Side-chain changes in a minibinder against a pentapeptide repeat protein

The target was a pentapeptide repeat protein from Oscillatoriophycideae.

Target sequence: MFSDLCKRSYDYKNSGAIGPKANLTGAYLNNANLRFADLSGANLRGAYLSGADLTGANLAAAALSGANLQRASLTGAFLRDARLVGVELQFADLRGADLTGAILEQIQNLEGADFSQVEGLSDLERSYLCGRSSRELGTWNPYTRSNTGQSLGCLPR

Starting binder sequence: MRVKEMPFADAKEFAAEELRRSGSPRIFAKVLDPNGRAVEALAFYLDADGRLRVENNNARIASSDRVRIFLP

Modelled complex:
């Protein structure tokens, strides 16, 4: 009915459109308030989540492939077994997120993303992330006061 | 980011002090099961009267349940 900009402060977790296994393919959710939402098993492929607040959201087993998570807050989000193939993560805040079993392949861009205190990141996944370009790893996130390389504990190159 | 763990009863008072000190609009926390695994999330904030409120407060969160608090 209304544009997503008119719903910027709307609490989507109580809207009825948000819930386990919701079909949100390509949904326009930029800047949405999704704090603590239950999106377990949701289909968010290609969703526009730039600037969305997903703090503490349950995204276990969610399909997020190709989603735009630029500047999204995923602080403490539950991403166990989530599919994050081909996502945009520039300046995303993943501090304290649970990434156990998450699939983090073909990430388009993660410059400025903050992975401090993430749980469940395997050595292989950490190697992949730490092998990305110096520009991506060194870009400062002014909101979290970190760069991606420091947040992951990457070894100096 | 700093992380602190304490009982939920203690976390409310701690969060109120941190919200006043920092000026942050919210402080995020995860509720832990007895094995230390995070099973729910919540946030602390101050209402217009300066009273501590808990967003996503589950009625089953006991005062003795441990929480992990994420500080900027």
């Amino acid at each position: 009915m209304f544009s997503d900009l008119c719903k910027r402060s709307y609490d989507y977790k109580n809207s009825g459109a948000i819930g386990p296994k919701a079909n949100l393919t390509g949904a326009y959710l930029n800047n949405a308030n999704l704090r603590f939402a239950d999106l377990s098993g949701a289909n968010l492929r290609g969703a526009y989540l730039s600037g969305a607040d997903l703090t503490g959201a349950n995204l276990a087993a969610a399909a997020l492939s190709g989603a735009n998570l630029q500047r999204a807050s995923l602080t403490g989000a539950f991403l166990r077994d989530a599919r994050l193939v081909g996502v945009e993560l520039q300046f995303a805040d993943l501090r304290g997120a649970d990434l156990t079993g998450a699939i983090l392949e073909q990430i388009q861009n993660l410059e400025g993303a903050d992975f401090s205190q993430v749980e469940g990141l395997s050595d292989l996944e950490r190697s992949y992330l730490c092998g990305r370009s110096s520009r991506e790893l060194g870009t400062w996130n002014p909101y979290t006061r970190s760069n991606t390389g420091q947040s992951l504990g990457c070894l100096p190159r | 980011m700093r992380v602190k763990e304490m009982p939920f009863a203690d976390a409310k008072e701690f969060a109120a002090e941190e919200l006043r000190r920092s000026g942050s609009p919210r402080i995020f926390a995860k509720v832990l099961d007895p094995n230390g695994r995070a099973v729910e999330a919540l946030a602390f904030y101050l209402d217009a009267d300066g009273r501590l409120r808990v967003e996503n407060n589950n009625a089953r969160i006991a005062s003795s349940d441990r929480v992990r608090i994420f500080l900027p």

All structures and binding effects described here were predicted computationally, and none was measured by experiment.

The first mutant changed binder glutamate 55 to glutamine, and the modelled interaction became weaker. Glu55, on the fourth strand, had formed a salt bridge with target Arg35 and rested against target Phe36. The mutant could not be placed on the target with confidence. Since glutamine has nearly the same shape, the missing charge was the likely cause. The starting design remained the reference, the best design so far and the parent of the next mutant.

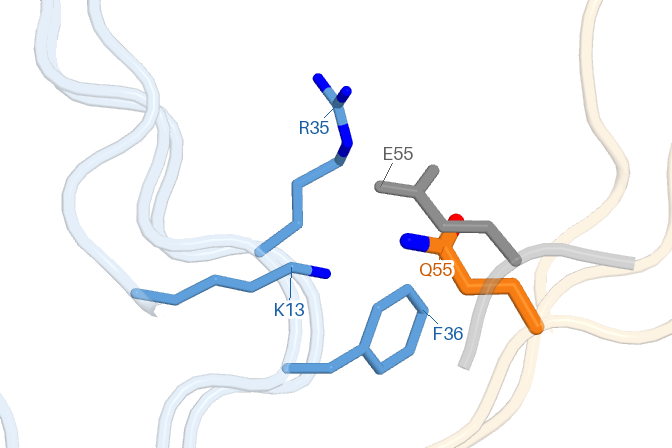
Binder glutamate 55 to glutamine near target Lys13, Arg35 and Phe36, with the old side chain in gray, the new one in orange and target residues in blue. The close-ups each come from a single predicted structure, whose polar contacts are dashed; some don't hold up in repeat predictions, and the text doesn't count them.

Changing binder glutamate 55 to proline together with phenylalanine 70 to leucine also weakened the modelled interaction. Phe70, on the fifth strand, had lain against target Gly96, and no reliable arrangement emerged for the mutant. Proline cannot pair with target Arg35 and tends to disrupt strands, although its effect could not be separated from that of Leu70.

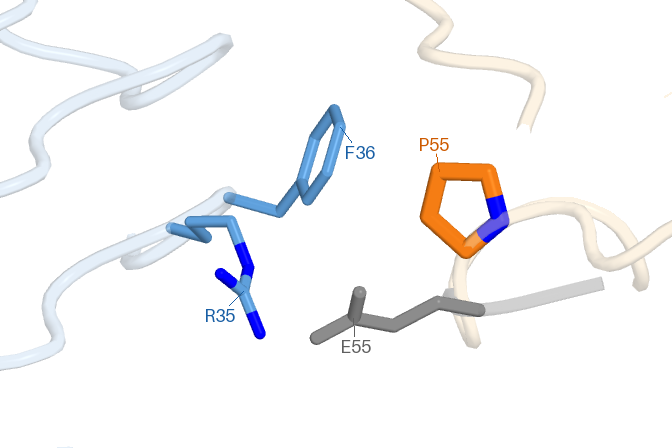
Binder glutamate 55 to proline, with target Arg35 and Phe36.

Mutation of binder alanine 41 to isoleucine gave a weaker modelled interaction than the reference. Ala41, on the third strand, had fitted against target Phe36, Gly56 and Phe78. The mutant's placement was uncertain, but a space that suited a methyl group between two aromatic rings may have been too tight for a branched side chain.

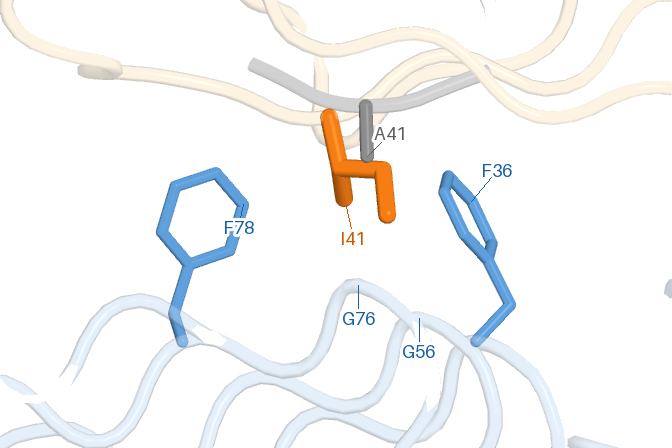
Binder alanine 41 to isoleucine, with target Phe36, Gly56, Gly76 and Phe78.

When binder phenylalanine 28 was changed to valine, the modelled interaction became much stronger. On the second strand, Phe28 had spread across target Phe36, Thr55, Gly56, Thr75 and Gly76, whereas Val28 met only the threonines. The ring may have held the two surfaces apart despite its wider reach, while the compact valine, which is well suited to strands, let them settle together. This mutant became the reference.

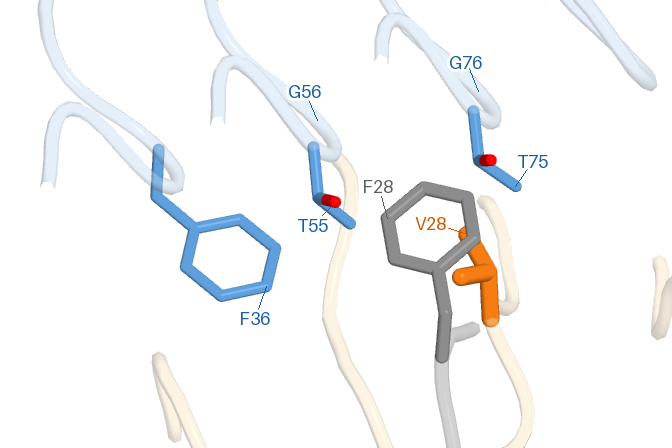
Binder phenylalanine 28 to valine, with target Phe36, Thr55, Gly56, Thr75 and Gly76.

The mutation of binder lysine 12 to leucine weakened the modelled interaction. Neither side chain made a persistent contact with the target from this site on the first helix. Elsewhere, binder Asn56 lost its contact with target Phe36, but the local contacts did not explain the result.

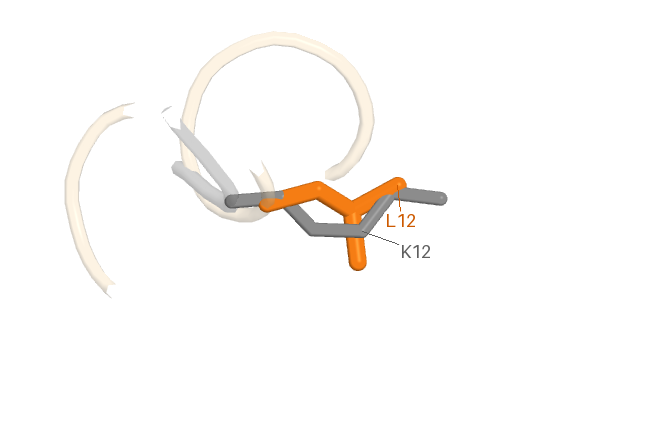
Binder lysine 12 to leucine, with no target residue near enough to be drawn.

With binder valine 28 changed to glycine, the modelled interaction was much weaker. The side chain that had met target Thr55 and Thr75 was gone, and the complex had no dependable predicted geometry. Position 28 thus seemed to need an intermediate size, and the flexibility of glycine may also have loosened the strand.

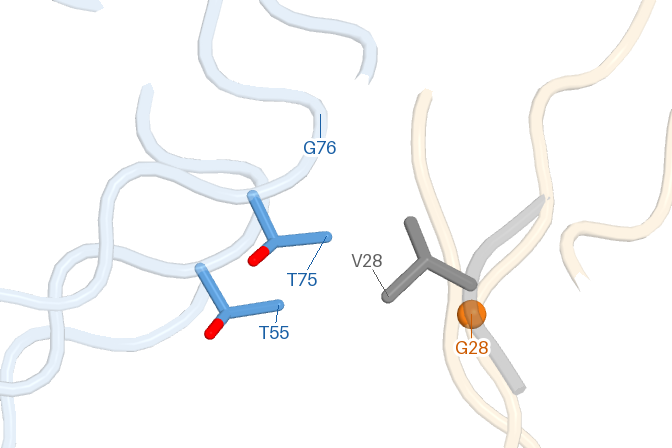
Binder valine 28 to glycine, with target Thr55, Thr75 and Gly76.

Changing binder arginine 26 to glutamate made the modelled interaction weaker. Arg26, in a loop, had lain against target Arg35, bringing two positive charges together. Glu26 formed a salt bridge with that arginine instead, but binder Asn56 lost contact with target Phe36. One possibility was that the new acid competed with binder Glu55 for the same partner and disturbed the neighbouring packing.

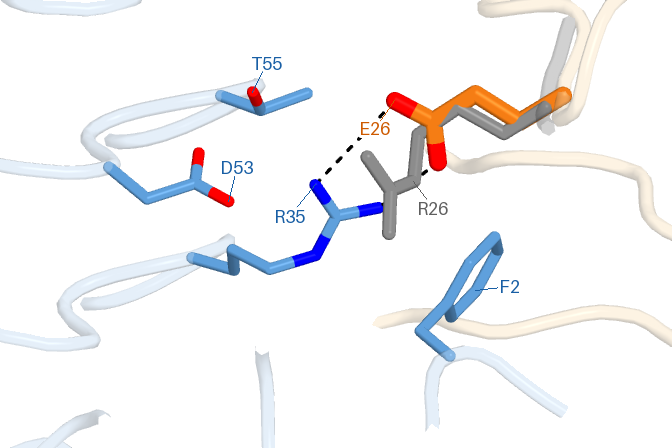
Binder arginine 26 to glutamate, with target Phe2, Arg35, Asp53 and Thr55.

A double mutant, binder methionine 1 to threonine and arginine 26 to aspartate, likewise showed a weaker modelled interaction. Met1 had touched target Arg95 and Gln117, whereas Thr1 found no lasting partner. Asp26 paired with target Arg35, and binder Asn56 again parted from target Phe36. The pattern resembled that of Glu26, although the loss of the methionine could also have contributed.

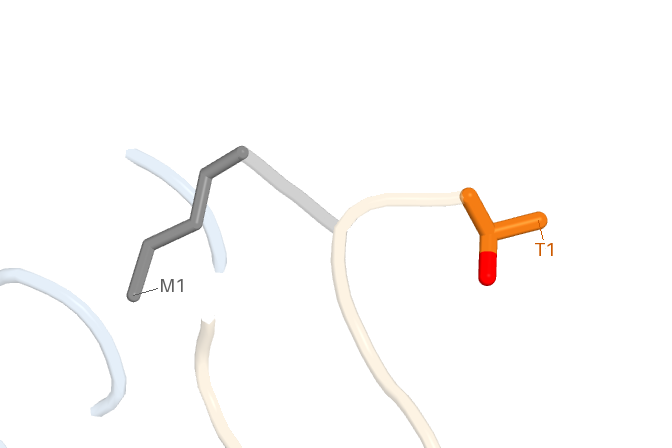
Binder methionine 1 to threonine, with the old binder superimposed on the new pose and no target residue near enough to be drawn.

Combining binder arginine 37 to glutamate with glutamate 55 to isoleucine weakened the modelled interaction greatly. In the reference, the loop residue Arg37 sat near the like charge of target Arg80, while Glu55 formed salt bridges with target Lys13 and Arg35 and touched Phe36. The mutant could not be positioned reliably. Any relief of repulsion was probably outweighed by the loss of those bridges, though neither mutation was tested alone.

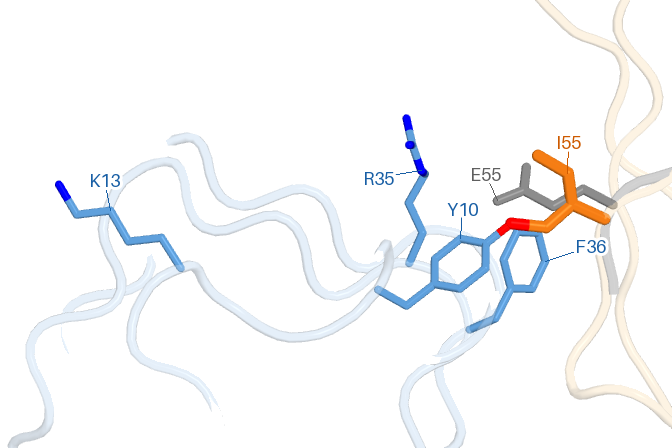
Binder glutamate 55 to isoleucine, with target Tyr10, Lys13, Arg35 and Phe36.

The single mutation of binder glutamate 55 to asparagine left the modelled interaction much weaker. No trustworthy complex was obtained. Asparagine is shorter than glutamate and neutral, so it could not reproduce the salt bridges to target Lys13 and Arg35. Every replacement at this position had removed the negative charge, which suggested that this charge anchored the binder.

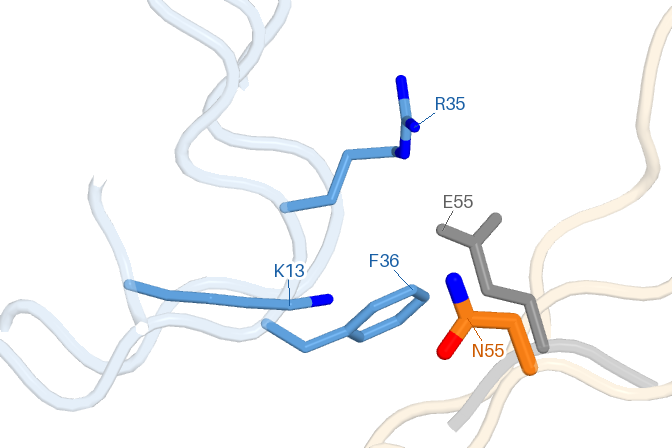
Binder glutamate 55 to asparagine, with target Lys13, Arg35 and Phe36.

After binder alanine 41 was mutated to tyrosine, the modelled interaction weakened sharply. The binder's position was again unresolved. As with isoleucine, the simplest reading was that the space bounded by target Phe36, Gly56 and Phe78 could not accept a larger group.

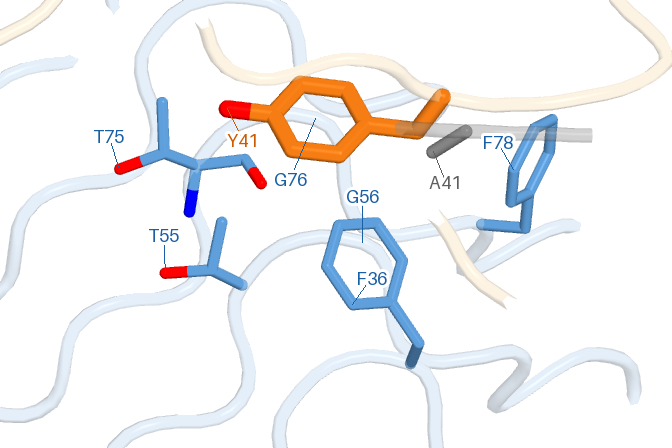
Binder alanine 41 to tyrosine, with target Phe36, Thr55, Gly56, Thr75, Gly76 and Phe78.

Two loop mutations in the binder, valine 3 to glycine and alanine 38 to glycine, together strengthened the modelled interaction. Val3 had rested on target Gln117 and Ala38 on target Phe78, and the glycines only grazed these partners. New contacts appeared elsewhere: binder Arg26 formed a salt bridge with target Asp53, binder Phe70 reached target Glu119, and the backbone of binder Leu71 hydrogen-bonded to target Gln117. Trimming the loops may have allowed a closer fit, but neither mutation could be credited alone. Both were carried into the new reference.

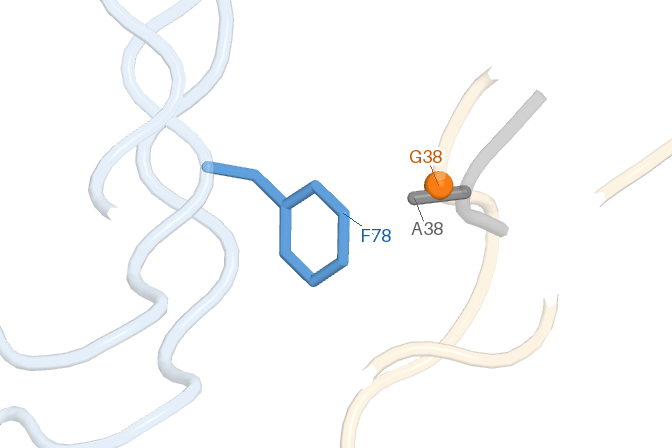
Binder alanine 38 to glycine, with target Phe78.

With binder leucine 42 changed to phenylalanine and phenylalanine 70 to tyrosine, the modelled interaction grew stronger. Position 42, on the third strand, made only marginal contact with target Phe36 before and after. Tyr70 kept the ring's contacts with target Gly96, Gln117 and Glu119 and added a hydrogen bond to Glu119, while binder Val28 regained contact with target Thr55. A hydroxyl donating to a carboxylate offered a plausible explanation, although a contribution from Phe42 was not excluded. This double mutant became the reference.

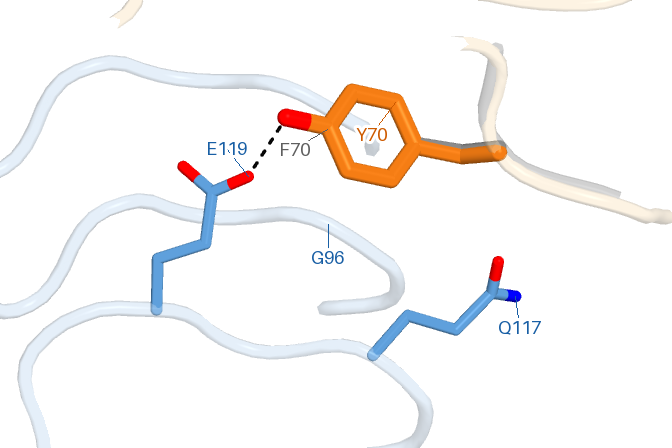
Binder phenylalanine 70 to tyrosine, with target Gly96, Gln117 and Glu119.

Mutating binder lysine 30 to arginine and phenylalanine 42 to valine produced a much weaker modelled interaction. Lys30, on the second strand, had lain along target Gly76 and Phe78, hydrogen-bonded to the backbone of Gly96 and formed a salt bridge with Glu119. Arg30 kept all of these, adding hydrogen bonds to the backbone of target Gly76 and Ala77 and a contact with Asp98. Val42 still only brushed target Phe36, which binder Ala43 now touched. The contacts did not account for the decline, which might have reflected crowding by arginine or poorer packing within the binder around valine.

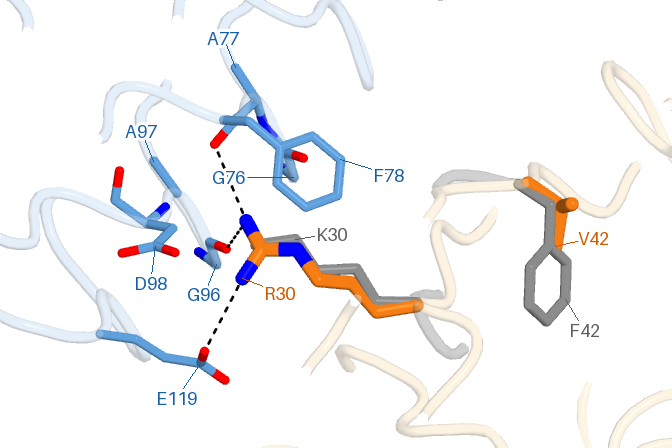
Binder lysine 30 to arginine and phenylalanine 42 to valine, with target Gly76, Ala77, Phe78, Gly96, Asp98 and Glu119.

The pairing of binder lysine 30 to histidine with isoleucine 69 to methionine left the modelled interaction essentially unchanged. His30 stayed against target Gly76 and Phe78 and bonded to the backbone of Gly76 in place of Gly96. The salt bridge to target Glu119 disappeared, as did the contacts of binder Tyr70 with that residue. Position 69, on the fifth strand, scarcely reached target Gln117 in either form. The lost contacts were apparently dispensable or compensated in this combination, and the reference was retained.

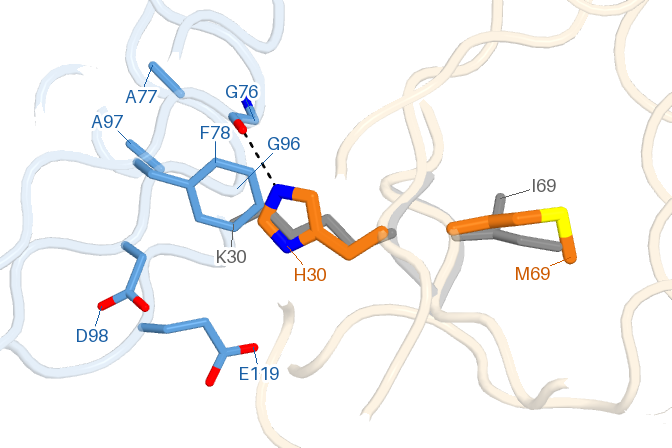
Binder lysine 30 to histidine and isoleucine 69 to methionine, with target Gly76, Ala77, Phe78, Gly96, Asp98 and Glu119.

Changing binder valine 39 to isoleucine made no appreciable difference to the modelled interaction. Both residues made only glancing contact with target Phe78 from the third strand, so the extra carbon probably had little to engage. The mutation was not carried forward.

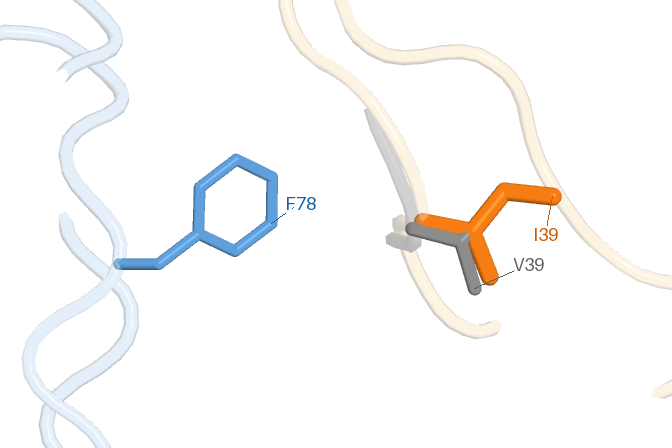
Binder valine 39 to isoleucine, with target Phe78.

In the mutant combining binder alanine 41 to threonine and proline 72 to valine, the modelled interaction was far weaker. Thr41 kept the contacts with target Phe36, Gly56 and Phe78, and also touched Gly76 and hydrogen-bonded to its backbone. At the binder's C terminus, Val72 lay against target Arg95, which proline had hardly reached. Given the results with isoleucine and tyrosine, excess bulk at position 41 was the likelier cause, though a cost from Val72 remained possible.

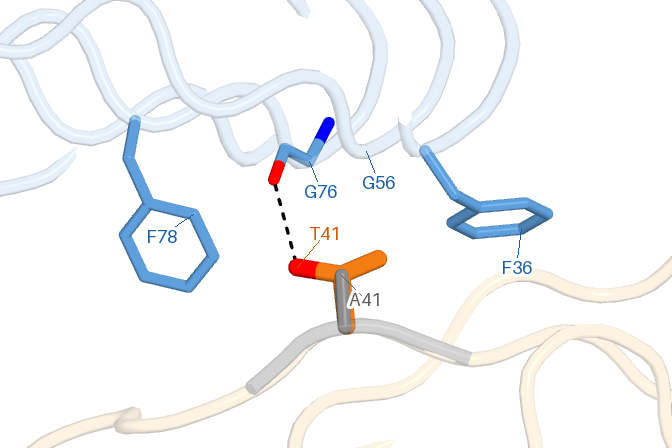
Binder alanine 41 to threonine, with target Phe36, Gly56, Gly76 and Phe78.

Reverting binder valine 28 to phenylalanine and tyrosine 70 to phenylalanine made the modelled interaction much weaker. Phe28 again covered target Phe36, Gly56 and Gly76 as well as Thr55 and Thr75, and binder Ala43 gained contact with target Phe36. Phe70, however, touched only target Gly96, without the hydrogen bond to Glu119. Binder Lys30 also lost its salt bridge to target Glu119, and binder Leu71 its backbone bond to target Gln117. These losses fitted the idea that a large ring at position 28 propped the interface open, although the missing hydroxyl may have shared responsibility.

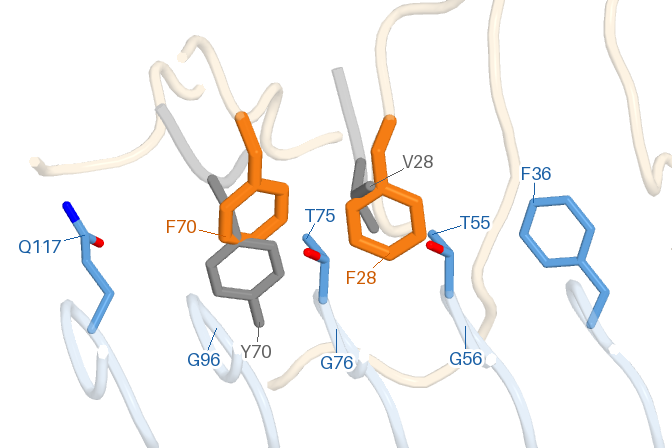
Binder valine 28 to phenylalanine and tyrosine 70 to phenylalanine, with target Phe36, Thr55, Gly56, Thr75, Gly76, Gly96 and Gln117.

Mutation of binder arginine 26 to glutamine strengthened the modelled interaction. Where Arg26 had pressed a positive charge against target Arg35, Gln26 made a hydrogen bond to it. The neutral amide presumably removed the repulsion without the disturbance that had accompanied glutamate and aspartate. This mutant became the reference.

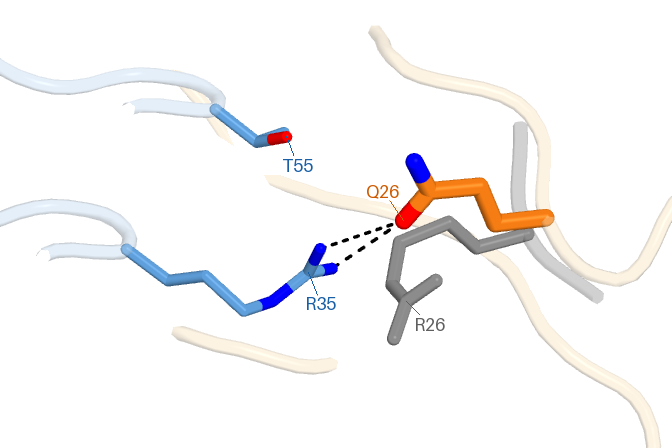
Binder arginine 26 to glutamine, with target Arg35 and Thr55.

That mutant was the best design overall, with a modelled interaction much stronger than that of the starting binder and a confidently predicted interface. It differed from the start in carrying Gly3, Gln26, Val28, Gly38, Phe42 and Tyr70.

Final binder sequence: MRGKEMPFADAKEFAAEELRRSGSPQIVAKVLDPNGRGVEAFAFYLDADGRLRVENNNARIASSDRVRIYLP

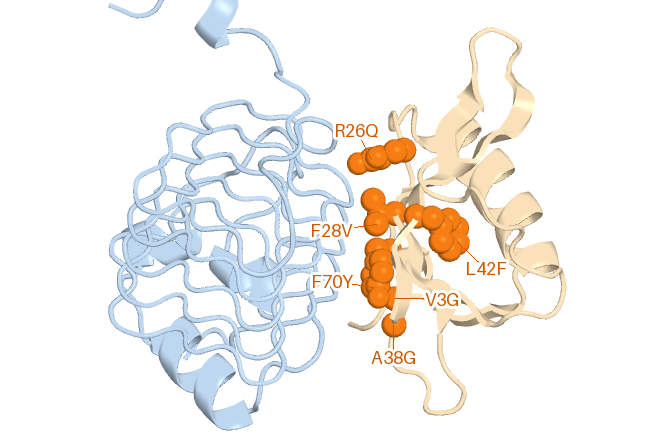
The whole final complex, with the target in pale blue, the binder in pale orange and the side chains that differ from the start as orange spheres.

Taken together, the predictions favored a binder that presented compact side chains to the target's glycines, threonines and flanking phenylalanines: alanine at position 41 against target Phe36, Gly56 and Phe78, and valine at position 28 against target Thr75. Beside target Arg35, they favored glutamate at binder position 55 and a neutral hydrogen-bonding residue at position 26. Around target Gly96, Gln117 and Glu119, the preferred binder used Lys30, Tyr70, a salt bridge from Arg68 and backbone hydrogen bonds from Met1 and Leu71, although histidine at position 30 was tolerated alongside Met69. Binder Gly3 with Gly38, and Phe42 with Tyr70, were supported only as pairs. The predictions disfavored removing the charge at position 55, enlarging position 41, placing phenylalanine or glycine at position 28 and introducing an acid at position 26, as well as Leu12 and the combination of Arg30 with Val42. On this surface, side chains of fitting size and charge were a better guide to predicted binding than added contacts.